Scientist: The target is a DUF2884 domain-containing protein from Photobacterium.

Target sequence: MNMIFARNTALKLTMLIFTFTAMVTPVWASQCNLTWHNEVTLQDGALTLDDGQRLFKVKQNGQLYFGVHKVQLNTDQQQALVKYHQTLTKDLPYQLSHSQLIDDELCQRVVKRQTQETEIQSLIPALKTWQSVTVY

Starting minibinder: SEEEELLRRRLEEAEEYFELQYPPEAKEAVEQFVEQNGFSLEERYRLYMRLSEDPELFQRFAREWEASGGGAESTAPLAALMRAAIAAQ

Predicted starting complex, target first:
């Protein structure tokens, strides 16, 4: 009689242990706040930068066009645009597939884009106001 | 007229193309030069296009403009050179 009650008490303690296994990895709350500004698209290997007033194209080799007109660039300016083209060629497909979900990977990609856009604004007078995204 | 309005819009685009590449002081110099030498709207359009497309021609313009004391001396030889350059297009 008393041995049976002691085993029943042990079983109740065992069942209490199962209720704690559902708690939990910390969720990283490192999502960013971002604002989209001007549109960037990729068409036939060229970036189209549209600020609503002017349309620029950036070729894979870093050449810059204002409409049909080639903007004259020095080597450092052209190399900054090569880097920007490479980044966006990788990132625009990711952005399109994640347009409704701002995850940590999207945040990291847009921070890098914003950093490159800041460099471009400082180097290239034609693009001194160009901005596609702000991360807060 | 419609033709004049289209030419004015093309000139505005050519001026913007120039301004994307050269500082405001260069724009002021070209404006004084074309006014001083009586360039037509068509000639102004072609000049801005040519100077934007050809950095060597722009450098020649800038040197000769400075040599004239910013237009204080006659720029008629420079105007003849620029008209010849735009006519060759």
């Amino acid at each position: 009689m008393n041995m049976i009650f002691a085993r029943n008490t042990a079983l109740k303690l065992t069942m209490l242990i199962f209720t704690f296994t559902a708690m939990v990895t910390p969720v990283w709350a490192s999502q960013c706040n971002l604002t989209w500004h001007n549109e960037v698209t990729l068409q036939d290997g060229a970036l189209t930068l549209d600020d609503g007033q002017r349309l620029f194209k950036v070729k894979q080799n870093g050449q810059l066009y204002f409409g049909v007109h080639k903007v004259q660039l020095n080597t450092d300016q052209q190399q900054a645009l090569v880097k920007y083209h490479q980044t966006l060629t990788k990132d625009l497909p990711y952005q399109l597939s994640h347009s409704q979900l701002i995850d940590d990977e999207l945040c990291q990609r847009v921070v890098k884009r914003q950093t490159q856009e800041t460099e471009i604004q400082s180097l290239i007078p034609a693009l001194k106001t160009w901005q596609s995204v702000t991360v807060y | 007229s419609e033709e004049e309005e289209l030419l004015r819009r093309r000139l505005e685009e050519a001026e913007e193309y120039f301004e994307l590449q050269y500082p405001p002081e260069a724009k002021e110099a070209v404006e004084q030069f074309v006014e001083q030498n009586g360039f037509s709207l068509e000639e102004r359009y072609r000049l801005y296009m040519r100077l934007s497309e050809d950095p060597e021609l722009f450098q020649r313009f800038a040197r000769e403009w400075e040599a004239s004391g910013g237009g204080a001396e006659s720029t008629a030889p420079l105007a003849a050179l620029m008209r010849a350059a735009i006519a060759a297009q």

Colleague: All the structures and binding effects here are computed predictions, not laboratory measurements.

Scientist: Which better describes the binder mutant E16→I/M49→Q: stronger than the starting design, or weaker?

Colleague: Weaker, by prediction. The changes remove E16, which lies against target F66 and forms a salt bridge with target R54, and M49, which touches target H69. No reliable pose emerges, and either change could be responsible.

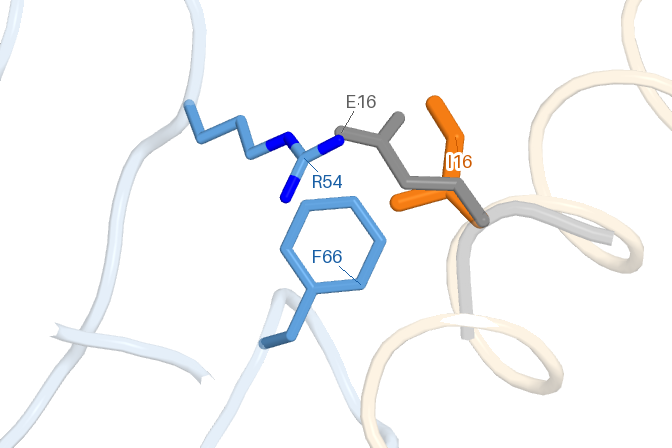
Binder E16→I near target R54 and F66, with the old side chain gray, the new one orange and target residues blue. Here and below, any dashes link polar atoms that lie close in one sampled model; some don't hold up in repeat predictions, and the text doesn't count them.

Scientist: Tell me plainly whether Y17→L helps or harms binding.

Colleague: It harms predicted binding, so the starting design stays. Tyrosine rests against target F66 and H69 and hydrogen-bonds to the target's K70 backbone. Leucine's side chain cannot make that bond, which may matter here, though its placement is uncertain.

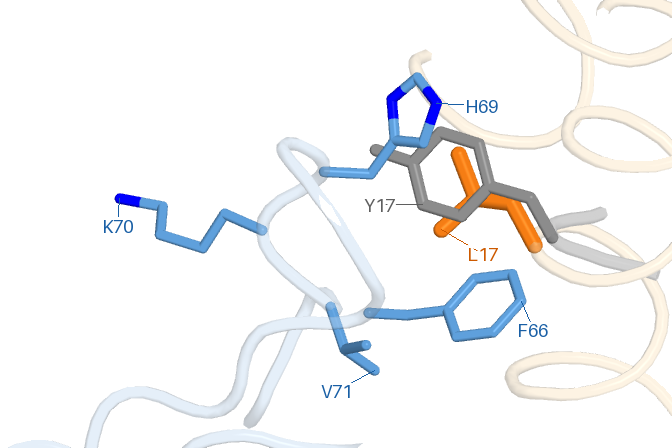
Binder Y17→L near target F66, H69, K70 and V71.

Scientist: How does E13→D alter the interaction with the target?

Colleague: The predicted interaction is enhanced, making this the current lead. Both acids hydrogen-bond to target H69. Aspartate is one carbon shorter, but the contacts don't explain its advantage.

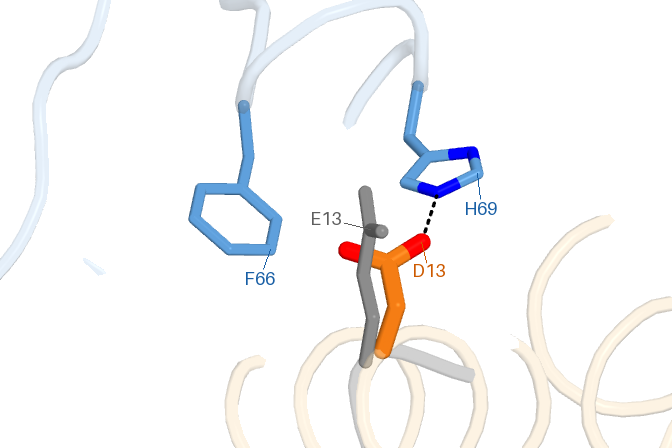
Binder E13→D near target F66 and H69.

Scientist: With Y17→T, does the binder become more or less sticky?

Colleague: Far less sticky than the current lead, in the prediction, with no dependable pose. In the lead, Y17 meets target H69 and K70 and bonds to the latter's backbone. Threonine is probably too short to cover that surface.

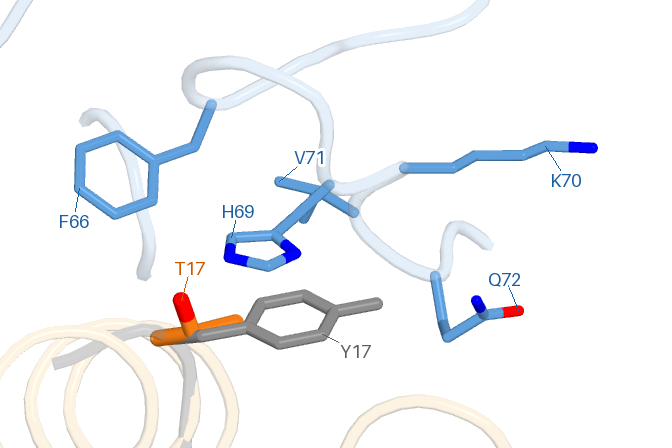
Binder Y17→T, laid onto the earlier pose, near target F66, H69, K70, V71 and Q72.

Scientist: Would the binder bind better or worse after E16→F/Y17→L?

Colleague: Far better, as modelled, and both changes join D13 in the current lead. F16 gives up the salt bridge but still lies against target R54 and F66, and also reaches F56 and A126. L17 keeps target H69 and trades K70 for V71.

Their neighbours adjust too. Binder L20 shifts from target R54 and F56 to V71 and L127, while binder D13 exchanges its bond to target H69 for contact with F66. The helix seems to settle into a largely hydrophobic patch. Y17→L alone is unfavorable in the starting design, so its value may depend on its neighbours, but no mutant isolates E16→F.

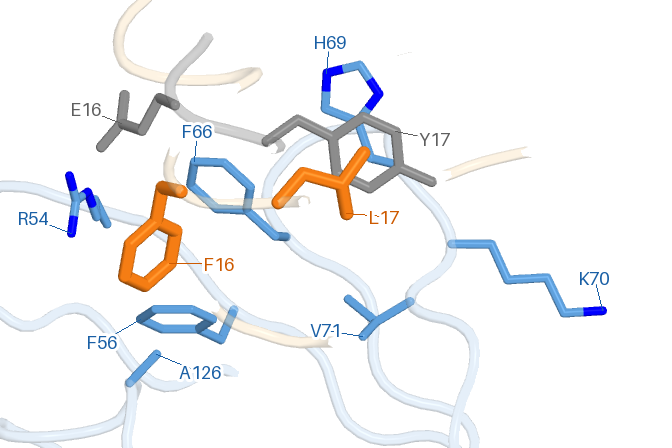
Binder E16→F/Y17→L near target R54, F56, F66, H69, K70, V71 and A126.

Scientist: Is the P23→G mutant a stronger binder than the current lead, or a weaker one?

Colleague: Neither; it is predicted to bind about equally, and isn't kept. Neither residue at this loop position holds a steady target contact. Binder E19 and P24 gain contact with target A126 and P125, respectively, without evident benefit.

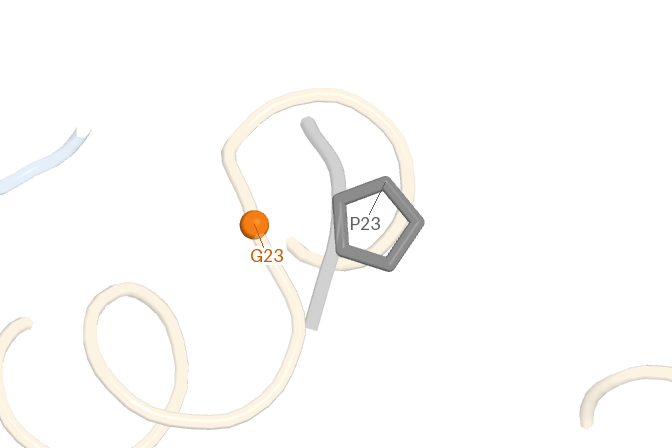
Binder P23→G, with no target residue close enough to draw.

Scientist: Does M49→S/S52→Q help or harm binding?

Colleague: It is expected to harm it. S49 loses methionine's contact with target H69. Where S52 only grazes target Q72, Q52 bonds to it through its own backbone, and also bonds to the target's K70 backbone. Binder L17 swaps target V71 for F66, and binder L20 gains target F56. The new bonds apparently don't repay the lost packing, though the two changes can't be separated.

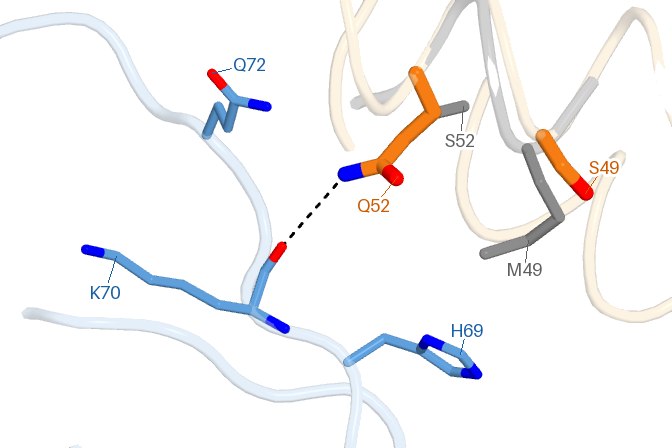
Binder M49→S/S52→Q near target H69, K70 and Q72.

Scientist: State how L20→H alters the interaction.

Colleague: The computed interaction is greatly diminished. Leucine nestles among target F66, V71, A126 and L127. Histidine keeps V71 and A126, adds P125 and bonds to the backbones of Q72 and A126, but loses F66 and L127. Binder Q21 also loses its bond to target Q72, and binder L17 moves from target V71 to F66. Polar bonds seem a poor substitute for leucine's hydrophobic fit.

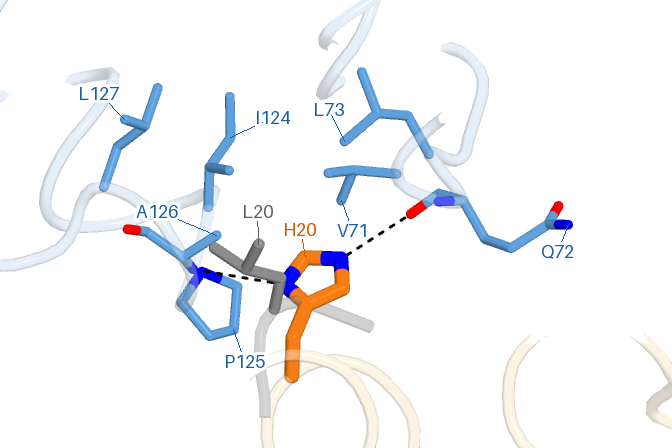
Binder L20→H near target V71, Q72, P125, A126 and L127.

Scientist: Does F16→Q make the binder more or less sticky?

Colleague: Much less sticky, according to the prediction, and it has no clear placement. Flexible, polar glutamine presumably can't replace the flat ring lying against target R54, F56, F66 and A126.

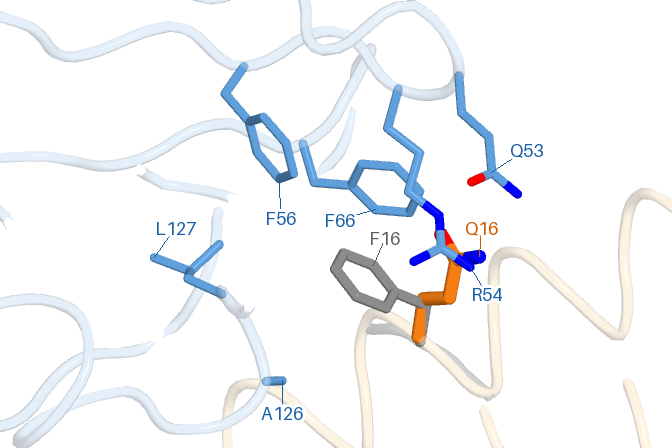
Binder F16→Q, laid onto the earlier pose, near target R54, F56, F66 and A126.

Scientist: Would binding be better or worse after E19→D?

Colleague: Neither; it is expected to be similar, so E19 stays. Both acids merely brush target A126, which may be why their length matters little.

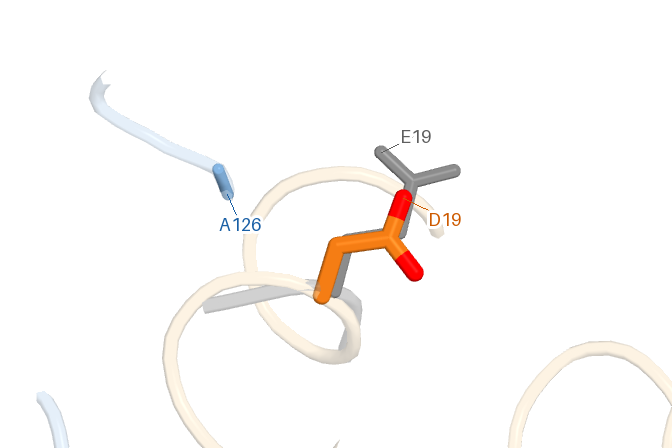
Binder E19→D near target A126.

Scientist: Which describes E53→D: a stronger binder or a weaker one?

Colleague: A weaker one, as computed. The backbone of E53 hydrogen-bonds to target Q72, whereas D53 makes no lasting contact. Aspartate generally suits helices less well, so it might disturb the third helix where that bond forms.

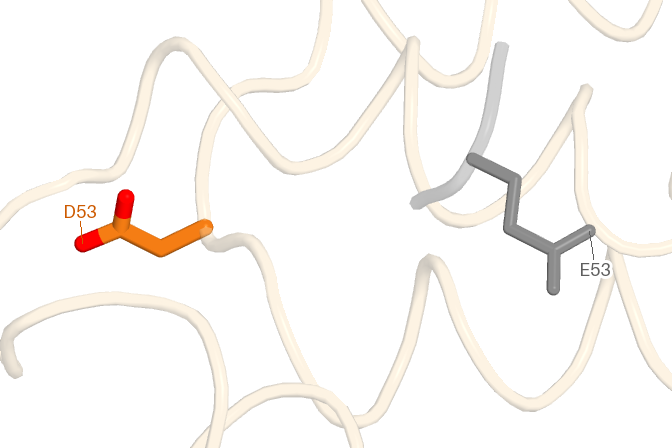
Binder E53→D, with the old binder laid onto the new pose and no target residue close enough to draw.

Scientist: Tell me whether L20→A helps or harms.

Colleague: It harms predicted binding severely, leaving no trustworthy pose. Alanine is nonpolar, but its methyl group probably can't fill leucine's space between target F66, V71, A126 and L127.

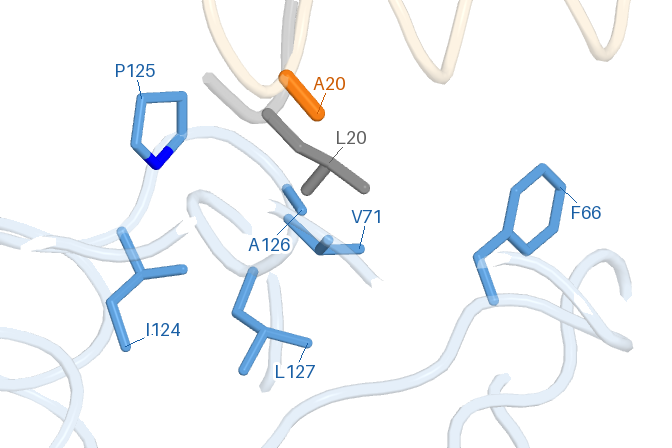
Binder L20→A near target F66, V71, A126 and L127.

Scientist: What does L20→K/P55→V do to the interaction?

Colleague: The modelled interaction is sharply diminished, and the pose is unresolved. Lysine would bring a charge into leucine's hydrophobic site, a plausible cause. But the fourth helix also loses P55, which rests against target Q72, so either change may contribute.

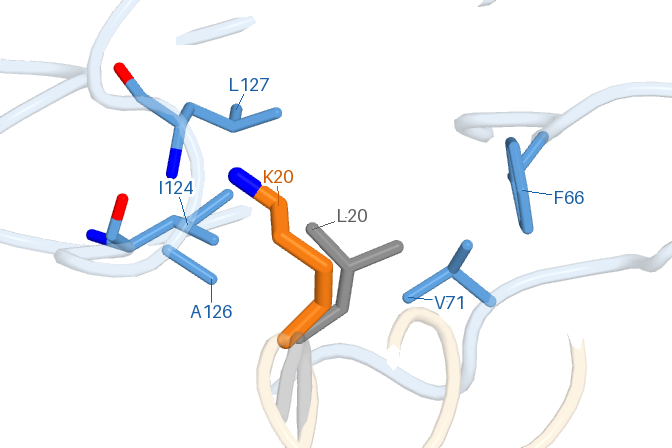
Binder L20→K, laid onto the earlier pose, near target F66, V71, I124, A126 and L127.

Scientist: With F16→D, is the binder more or less sticky?

Colleague: It is predicted to be far less sticky, with no convincing arrangement on the target. An acid could in principle pair with target R54, as the original E16 does, but the ring's contact with target F56 and F66 seems worth more.

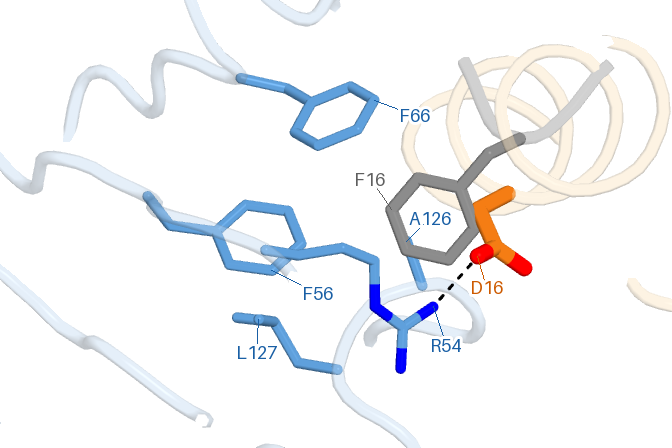
Binder F16→D near target R54, F56, F66, A126 and L127.

Scientist: Would it bind better or worse after L17→E/E19→I?

Colleague: Far worse, the prediction says, and the new contacts are uncertain. L17 sits against target H69 and V71, while E19 only skims target A126. Placing a charge beside that valine looks like the likelier problem, though neither change is tried alone.

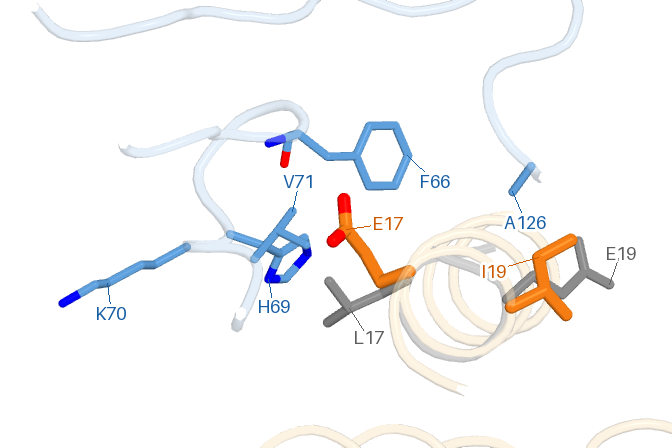
Binder L17→E/E19→I, laid onto the earlier pose, near target F66, H69, K70, V71 and A126.

Scientist: Is L20→I stronger or weaker than the current lead?

Colleague: Much weaker, as modelled. Isoleucine keeps target F66 and V71 but loses A126 and L127. It matches leucine in size and branches closer to the backbone, which suggests that shape matters here as well as hydrophobicity.

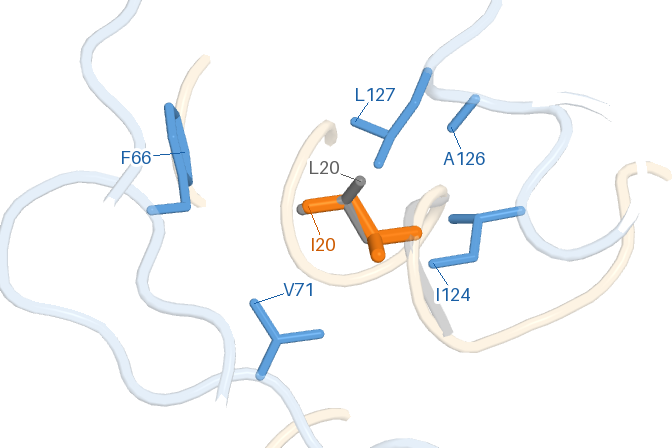
Binder L20→I near target F66, V71, I124, A126 and L127.

Scientist: Plainly, does F16→W help or harm?

Colleague: It greatly harms predicted binding. Tryptophan is still aromatic, but may be too bulky for phenylalanine's place among target R54, F56, F66 and A126. Without a reliable pose, that remains a guess.

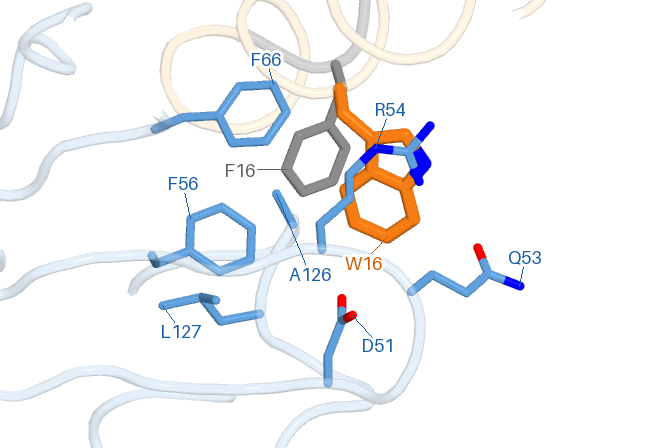
Binder F16→W near target R54, F56, F66 and A126.

Scientist: Which design comes out best overall?

Colleague: The one carrying E13→D/E16→F/Y17→L. It is predicted to bind far better than the start, with a confidently modelled interface.

Its sequence: SEEEELLRRRLEDAEFLFELQYPPEAKEAVEQFVEQNGFSLEERYRLYMRLSEDPELFQRFAREWEASGGGAESTAPLAALMRAAIAAQ

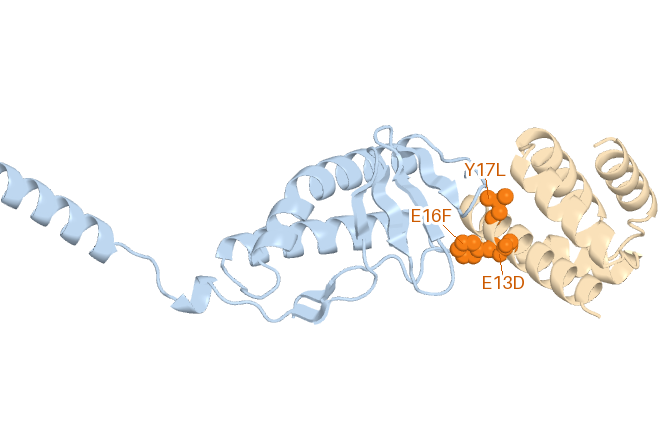
The final complex, with the target pale blue, the binder pale orange and side chains that differ from the start as orange spheres.

Scientist: What does this target want from a binder?

Colleague: The predictions favor a closely fitted hydrophobic face on the binder's first helix. That means phenylalanine at 16 against target R54, F56, F66 and A126, and leucine at 20 among target F66, V71, A126 and L127. Alongside binder F16, leucine suits position 17, covering target H69 and V71, with aspartate at 13 beside target F66.

Around that core, they favor keeping binder M49 against target H69, and binder Q21, E53 and P55 around target Q72. Binder positions 19 and 23 tolerate the single changes tried. What they disfavor is a polar, charged or oversized residue at 16, a smaller, polar or differently branched one at 20, and threonine or probably a charge at 17. Extra hydrogen bonds bring no predicted gain where hydrophobic packing is lost along the way.